# Shaping a nanobody against a Schistosoma SCP domain

The surface this nanobody covers on its target, an SCP domain-containing protein from Schistosoma, is mostly helical. Polar and acidic side chains lie beside a pair of leucines, with a strand and a loop nearby.

Target sequence: MSRLDDFREDCFRAHNEKRLLHGVCALRHSLALDKTAQDWAEALLLEDGIKNSPLSSRGEVGESISVRTSTGTHVDMQGHEVVNTWHSDAENYNYENGKGPAGNFTQLVWSSTREVGFGKACGPGKCVVVAHYRPPGNVLGRYLENVFRPKESVKEGVKQPIRNTFALNNGKYFL

Starting nanobody: DVQLVESGGGLVQPGGSLRLSCAASESISDSSLMAWYRQGPGEQRELVAVIGSSGRSKYADSVKGRFTISRDNAKNMVYLLMSNLRPEDTAVYYCNRFLDDPWGQGTQVTVSS

Here is the predicted structure of the unmutated complex.
């Protein structure tokens, strides 16, 4: 099993641990979504900044992105580390009205999402992680029926800076 | 450290073709991006082509449509197929992981009538 396969398994396990905490069904791991996520992670390694993929912009997948930068030569991200960071955005989500800047959290626990895949691309001083989800979450107007409170409150810390973004969907695509 | 050895350069007439090879001393299967660079006489080193593990490739505008980058992870090889060569393609060509150090000796390509 390659280092990338170990990373993907770590991400997958961490996703389903958080989904269990929020009372939603486990995701299935998708090799096809691994490929699309990997392609975008590699594209972002070549670019300055963070932007959503064409697939995500067309509403074909949900998307979460993390970028870590460092002045040192060794920069990486572990799967559970990234997922914990995405989940920690729950602090910014209002369960009563379905609002808040928490799109990586809401996609992570989106009840109707069924599949996930992961990519990671690292070079000197930069590491990019991408997750792709199908059906996409973060559908405007559908948060309250897809995002549920955990069975008990969870607070997690972040030790290194990670920059994140997520895809928004305006209800154009739904499966 | 990964050692990368370039080969396949030479003297070729305009319009000719060459295939450059890059042999890695250890596995490149986990290397996300591999690249070819070149440095012409009195010029700075420039990116020529890059290829990811997913098969995505990108090319400098000056070589688009004429050069093809490929990789064989099982053999730890990266290739650059150069077609329709021009005198402006004369350079030392280097293979590396994207944005990594150090550089090998490279392989000289000379396009001259």
């Amino acid at each position: 099993m390659s280092r990338l396969d170990d990373f993907r398994e770590d991400c997958f396990r961490a996703h389903n641990e958080k989904r269990l905490l929020h009372g939603v069904c486990a995701l299935r791991h998708s090799l096809a979504l691994d490929k699309t996520a990997q392609d975008w992670a590699e594209a972002l390694l070549l670019e300055d900044g963070i932007k959503n993929s064409p697939l995500s912009s067309r509403g074909e997948v949900g998307e979460s992105i993390s970028v870590r930068t460092s002045t040192g030569t060794h920069v990486d991200m572990q799967g559970h580390e990234v997922v914990n960071t995405w989940h920690s955005d729950a602090e910014n989500y209002n369960y009563e009205n379905g609002k808040g800047p928490a799109g990586n959290f809401t996609q992570l626990v989106w009840s109707s999402t069924r599949e996930v895949g992961f990519g990671k691309a690292c070079g000197p001083g930069k590491c990019v992680v991408v997750a792709h989800y199908r059906p996409p979450g973060n559908v405007l107007g559908r948060y309250l029926e897809n995002v549920f409170r955990p069975k008990e409150s969870v607070k997690e810390g972040v030790k290194q800076p990670i920059r994140n973004t997520f895809a928004l969907n305006n209800g154009k695509y739904f499966l | 450290d990964v050692q990368l050895v370039e080969s396949g350069g030479g003297l070729v007439q305009p319009g000719g073709s060459l295939r450059l090879s890059c042999a890695a001393s250890e596995s490149i299967s986990d290397s996300s991006l591999m690249a070819w660079y070149r440095q012409g006489p009195g010029e700075q080193r420039e990116l020529v082509a890059v290829i990811g593990s997913s098969g995505r490739s990108k090319y400098a505008d000056s070589v688009k449509g004429r050069f093809t980058i490929s990789r064989d992870n099982a053999k730890n090889m990266v290739y650059l197929l150069m077609s329709n060569l021009r005198p402006e393609d004369t350079a030392v060509y280097y293979c590396n992981r994207f944005l990594d150090d150090p550089w090998g000796q490279g392989t000289q390509v000379t396009v001259s009538s």

Every structure and outcome here is computed, and none is measured. Numbering runs sequentially along each chain and follows no antibody scheme.

At the start, the binder's CDR2 loop supplies the polar contacts: S53 hydrogen-bonds to target E42, while S54 and R56 engage target D39. Binder L33, V50 and K58 gather around target L46. Each mutant is a variant of the binder and is compared with the parent sequence, the best design so far.

## 1. R56H

What happens when histidine replaces this CDR2 arginine?

Prediction: The mutant ranks lower and is set aside. R56 forms a salt bridge with target D39 and rests against target A43, whereas the mutant cannot be placed reliably. Losing the charge pair may matter in this parent sequence.

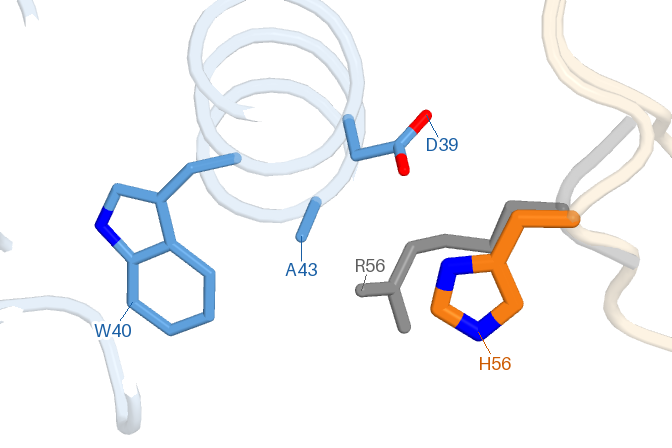
R56H beside target D39, W40 and A43, with the old side chain gray, the new one orange and target residues blue. Dashes in these pictures mark polar contacts in a single prediction; the text follows the consensus of the predictions, so the two can differ.

## 2. S54F

How does phenylalanine fare in place of a small, polar CDR2 residue?

Prediction: The calculation favors it, and S54F enters the parent sequence. Serine hydrogen-bonds to target D39; phenylalanine gives up that bond but lies across target K35, Q38 and D39. Even polar side chains have carbon stems, and covering them plausibly repays the lost bond.

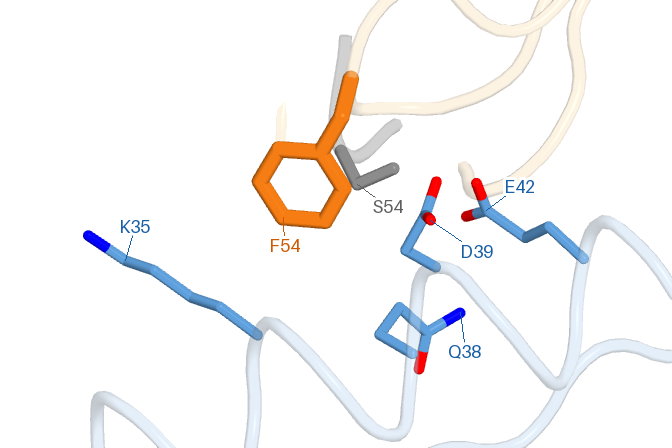
S54F with target K35, Q38, D39 and E42.

## 3. S53R, R56H and F98L

What follows from two substitutions in CDR2 and one in CDR3?

Prediction: This mutant ranks far lower and is dropped. It alters the residues that hydrogen-bond to target E42 (S53), pair with target D39 (R56) and touch target L46 (F98). No dependable binding geometry emerges, so the blame cannot be divided.

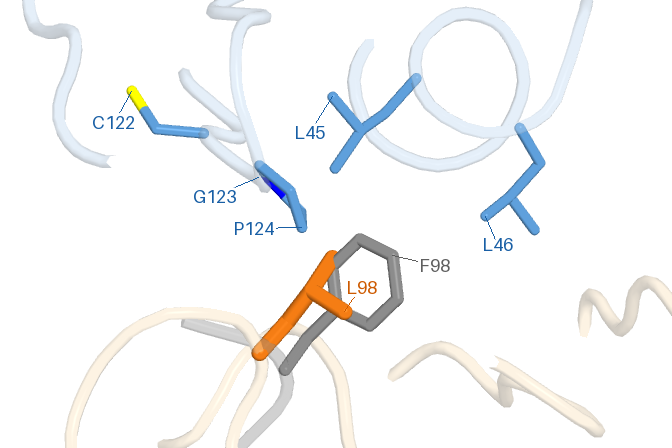
F98L near target L45, L46 and P124.

## 4. S32T and R56H

What does R56H do alongside S32T in CDR1?

Prediction: The pair outperforms the parent sequence in silico by a wide margin, and both substitutions are kept. In place of the salt bridge, H56 hydrogen-bonds to the side chain and backbone of target D39 and sits against target E42 and A43. Binder residue 32 lets go of target E42, which F54 now reaches, and L99 loses its packing against target P124.

A snugger CDR2 fit may explain the gain. Since R56H alone ranks lower in the starting design, its value seems to depend on F54, T32 or both.

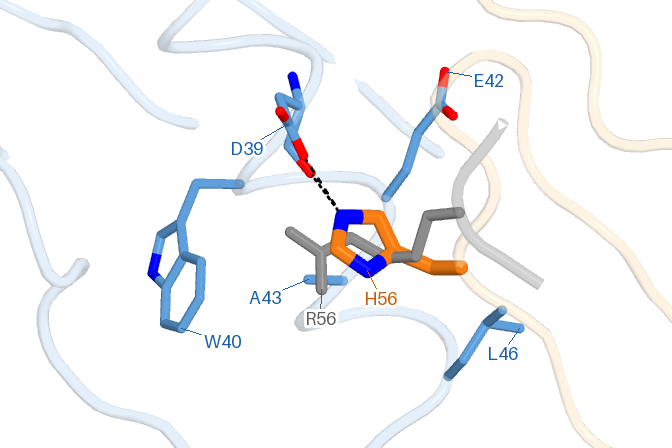
R56H among target D39, E42 and A43.

## 5. S57T, F98Y and L99G

Where does a CDR2 threonine, combined with two CDR3 substitutions, leave the design?

Prediction: It ranks higher, and all three substitutions carry forward. Like the phenylalanine before it, Y98 lies against target L45, G123 and P124. Residue 57 still only grazes target L46, and the faint contact of residue 99 shifts from target C122 and G123 to P124. These small differences do not explain the gain.

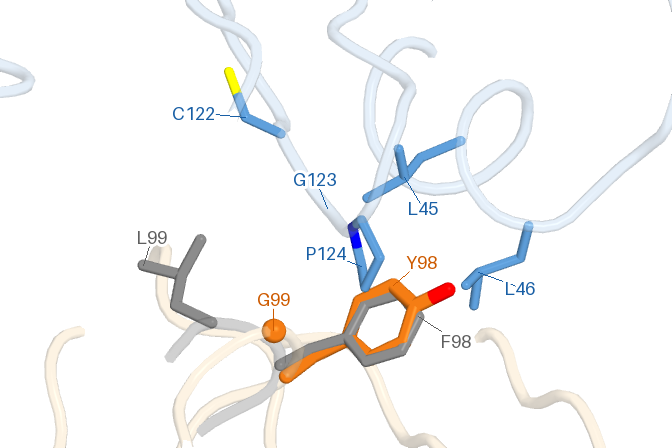
F98Y and L99G with target L45, G123 and P124.

## 6. F54L

Can leucine stand in for the CDR2 phenylalanine?

Prediction: The calculation strongly disfavors it, so F54 stays. Leucine still meets target K35, Q38 and D39, but a backbone hydrogen bond replaces the packing against target E42, and binder S31 picks up target L4. A broad, flat ring may cover this patch better than a branched chain.

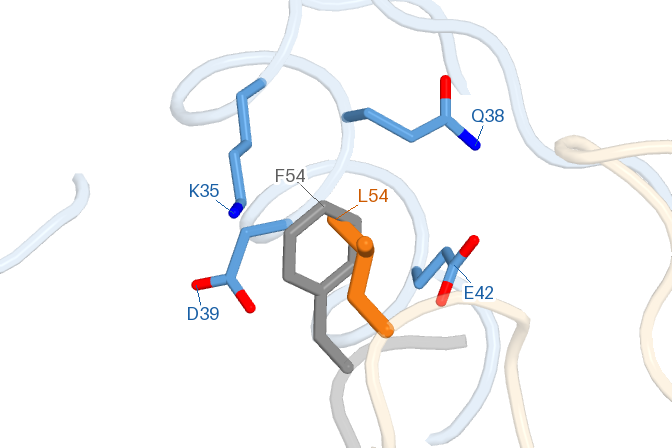
F54L against target K35, Q38, D39 and E42.

## 7. L33W, G52R and G99R

What if each CDR receives a larger side chain?

Prediction: The result ranks far lower and is discarded. In the parent sequence, L33 nestles against target E42, L45 and L46, while G52 and G99 just brush target E42 and P124, respectively. Crowding is a possible cause, but the mutant's placement is too uncertain to tell.

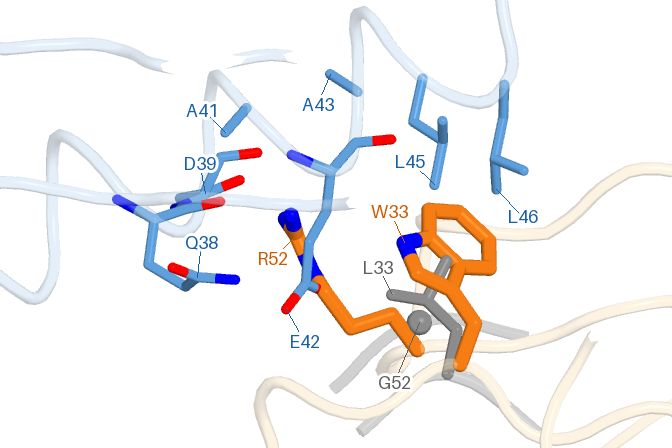
L33W and G52R, laid onto the parent's pose, near target E42, L45 and L46.

## 8. L33A, F54Y and Y98R

How does the interface respond when three packing residues change at once?

Prediction: The mutant underperforms heavily in silico, and nothing is kept. Alanine shortens the side chain facing the target's leucines, tyrosine adds a hydroxyl at 54, and arginine puts a charge where Y98 meets target L45 and P124. Without a trustworthy model of the complex, any of them could be responsible.

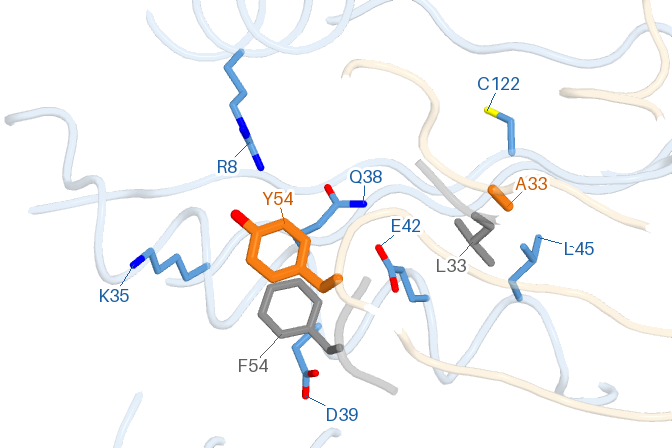
F54Y and L33A with target K35, Q38, E42 and L45.

## 9. V50Q and H56N

Do amide side chains suit these two CDR2 positions?

Prediction: Together they rank far lower, leaving the parent sequence unchanged. V50 offers a nonpolar contact to target L46, and H56 bonds to target D39. The mutant has no convincing docked arrangement. Polar glutamine may be a poor partner for leucine, though its effect is not isolated.

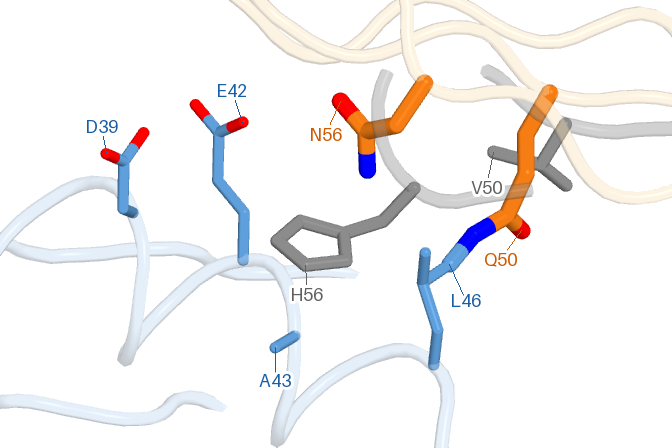
H56N and V50Q beside target D39, E42, A43 and L46.

## 10. T57S and Y98L

What comes of restoring serine at 57 and putting leucine at 98 in CDR3?

Prediction: The calculation disfavors the pair, and neither is adopted. Residue 57 skims target L46 either way. L98 holds on to target G123 and P124 but loses target L45, suggesting that an aromatic ring better spans the gap between helix and loop.

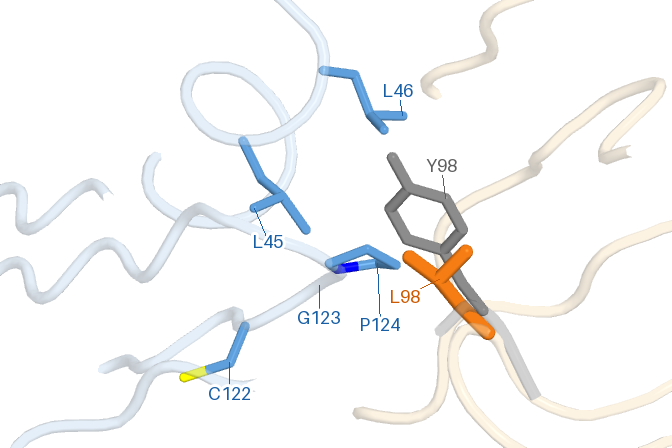
Y98L with target L45, G123 and P124.

## 11. F54W and G99K

How do a larger CDR2 ring and a CDR3 lysine fare together?

Prediction: They rank far below the parent sequence, which stays. W54 touches target R8, K35 and Q38 but leaves D39 and E42. Binder H56 loses its hydrogen bonds to target D39 and its contact with E42. K99 finds no steady partner, although binder D30 gains target L4. The bulkier ring may push CDR2 out of position.

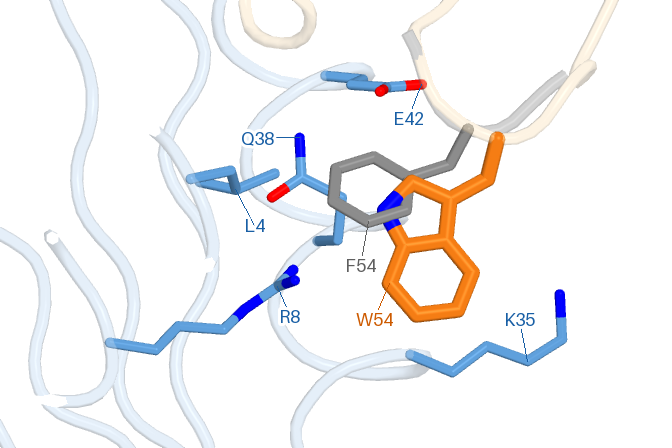
F54W, with the old binder laid onto the new pose, near target R8, K35 and Q38.

## 12. L33W, V50L and K58R

What happens when the side chains surrounding target L46 grow?

Prediction: The combination is strongly disfavored by the calculation and goes no further. All three original residues contact that leucine, and the mutant cannot be positioned with confidence. The space may already be well filled.

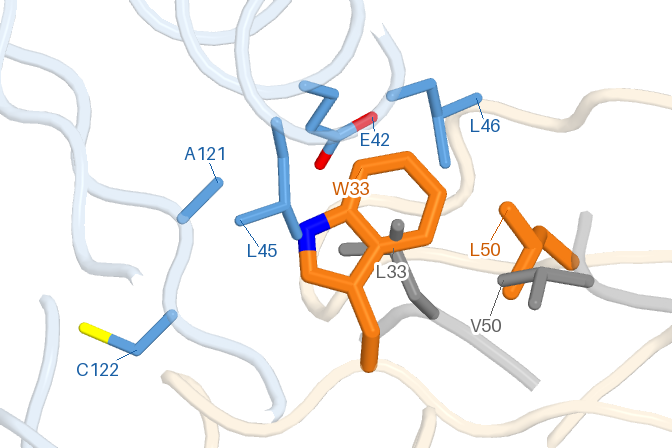
L33W and V50L around target E42, L45 and L46.

## 13. D30T, F54W and H56N

What does tryptophan at 54 do with asparagine at 56 and a CDR1 threonine?

Prediction: This mutant ranks far lower and is not retained. N56 preserves the hydrogen bonds to target D39 and adds one to E42, residue 30 stays marginal, and binder S31 gains target L4. W54, however, covers only target K35 and Q38, which again points tentatively to lost packing at 54.

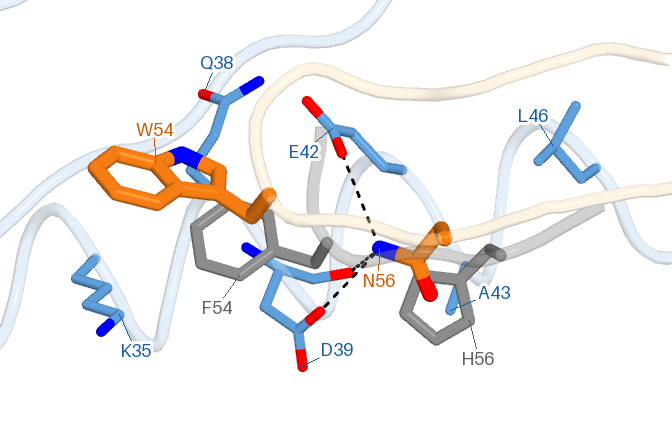
H56N and F54W with target K35, Q38, D39 and E42.

## 14. F54H

Can a smaller, polar ring serve at position 54?

Prediction: Histidine underperforms by a large margin in silico, so phenylalanine remains. H54 contacts target Q38 and D39 and makes a backbone hydrogen bond to E42, but no longer lies against K35 or E42. Ring size and nonpolar character both appear to matter.

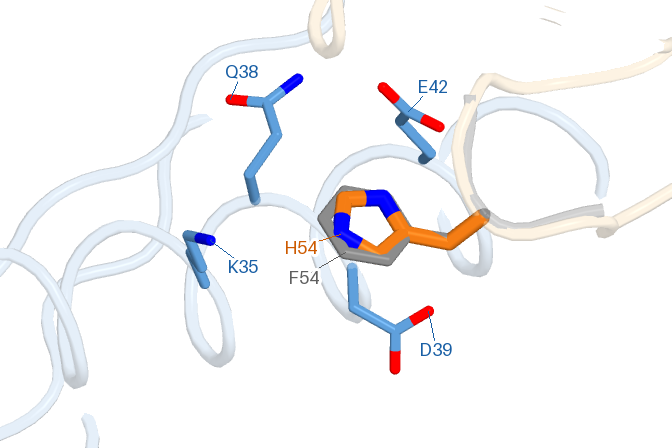
F54H beside target K35, Q38, D39 and E42.

## 15. F54S

What if position 54 returns to its original serine?

Prediction: The reversion ranks far lower and is left behind. Serine hydrogen-bonds to target D39 and E42, and binder S31 reaches target L4, but of the ring's packing partners only D39 remains. The added bonds apparently cannot replace that coverage, perhaps because water competes for exposed polar groups.

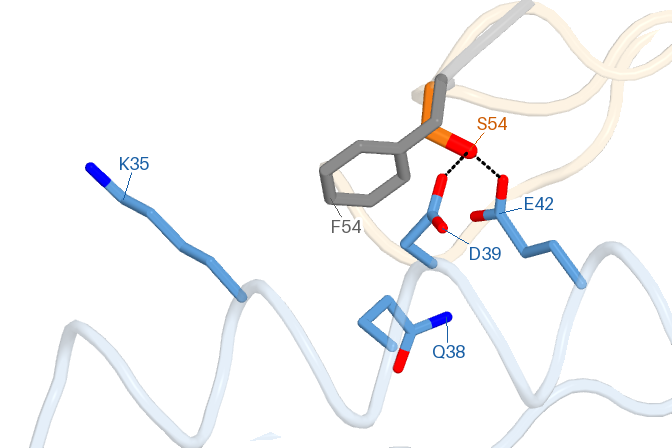
F54S facing target K35, Q38, D39 and E42.

## 16. V50P, S53G and F54Y

How does CDR2 respond to proline, glycine and tyrosine together?

Prediction: The calculation strongly disfavors them, and the parent sequence stands. P50 still touches target L46, but binder K58 loses it. G53 keeps the backbone hydrogen bond to target E42 and loses the side-chain one. Y54 covers target K35, Q38 and D39 while trading its packing against E42 for a backbone bond. Several losses may add up.

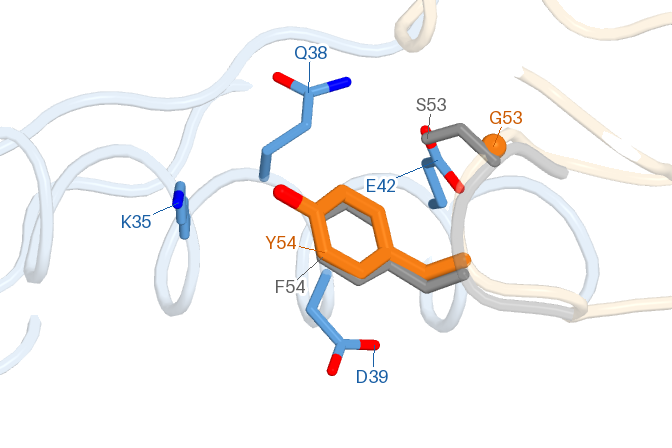
F54Y and S53G with target K35, Q38, D39 and E42.

## What the target wants from a binder

The best design is mutant 5, which carries S32T, S54F, R56H, S57T, F98Y and L99G. It ranks far higher than the start, and its interface is predicted with confidence.

Final sequence: DVQLVESGGGLVQPGGSLRLSCAASESISDSTLMAWYRQGPGEQRELVAVIGSFGHTKYADSVKGRFTISRDNAKNMVYLLMSNLRPEDTAVYYCNRYGDDPWGQGTQVTVSS

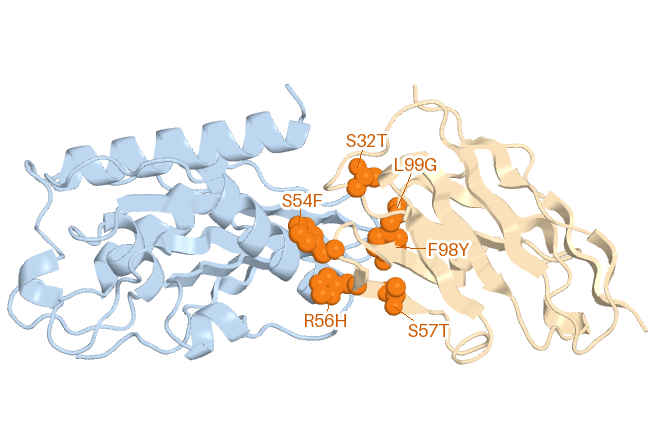
The final complex, with the target pale blue, the binder pale orange and side chains that differ from the start as orange spheres.

The predictions most clearly favor phenylalanine at binder position 54, spread across target K35, Q38, D39 and E42. Leucine, histidine and serine each rank far lower there, as does every combination containing tryptophan or tyrosine.

Beside that ring, they favor hydrogen-bonding partners for the target's acids: S53 for E42 and, in this setting, H56 for D39. Around target L46, they favor the moderately sized, nonpolar L33 and V50, supported by K58. An aromatic residue at 98 links target L45 to G123 and P124.

The predictions argue against trading the packing of F54 for extra hydrogen bonds. They also argue against adding bulk or polarity around target L46 and against removing the ring at 98, though these last lessons are less certain because they rest on combined substitutions.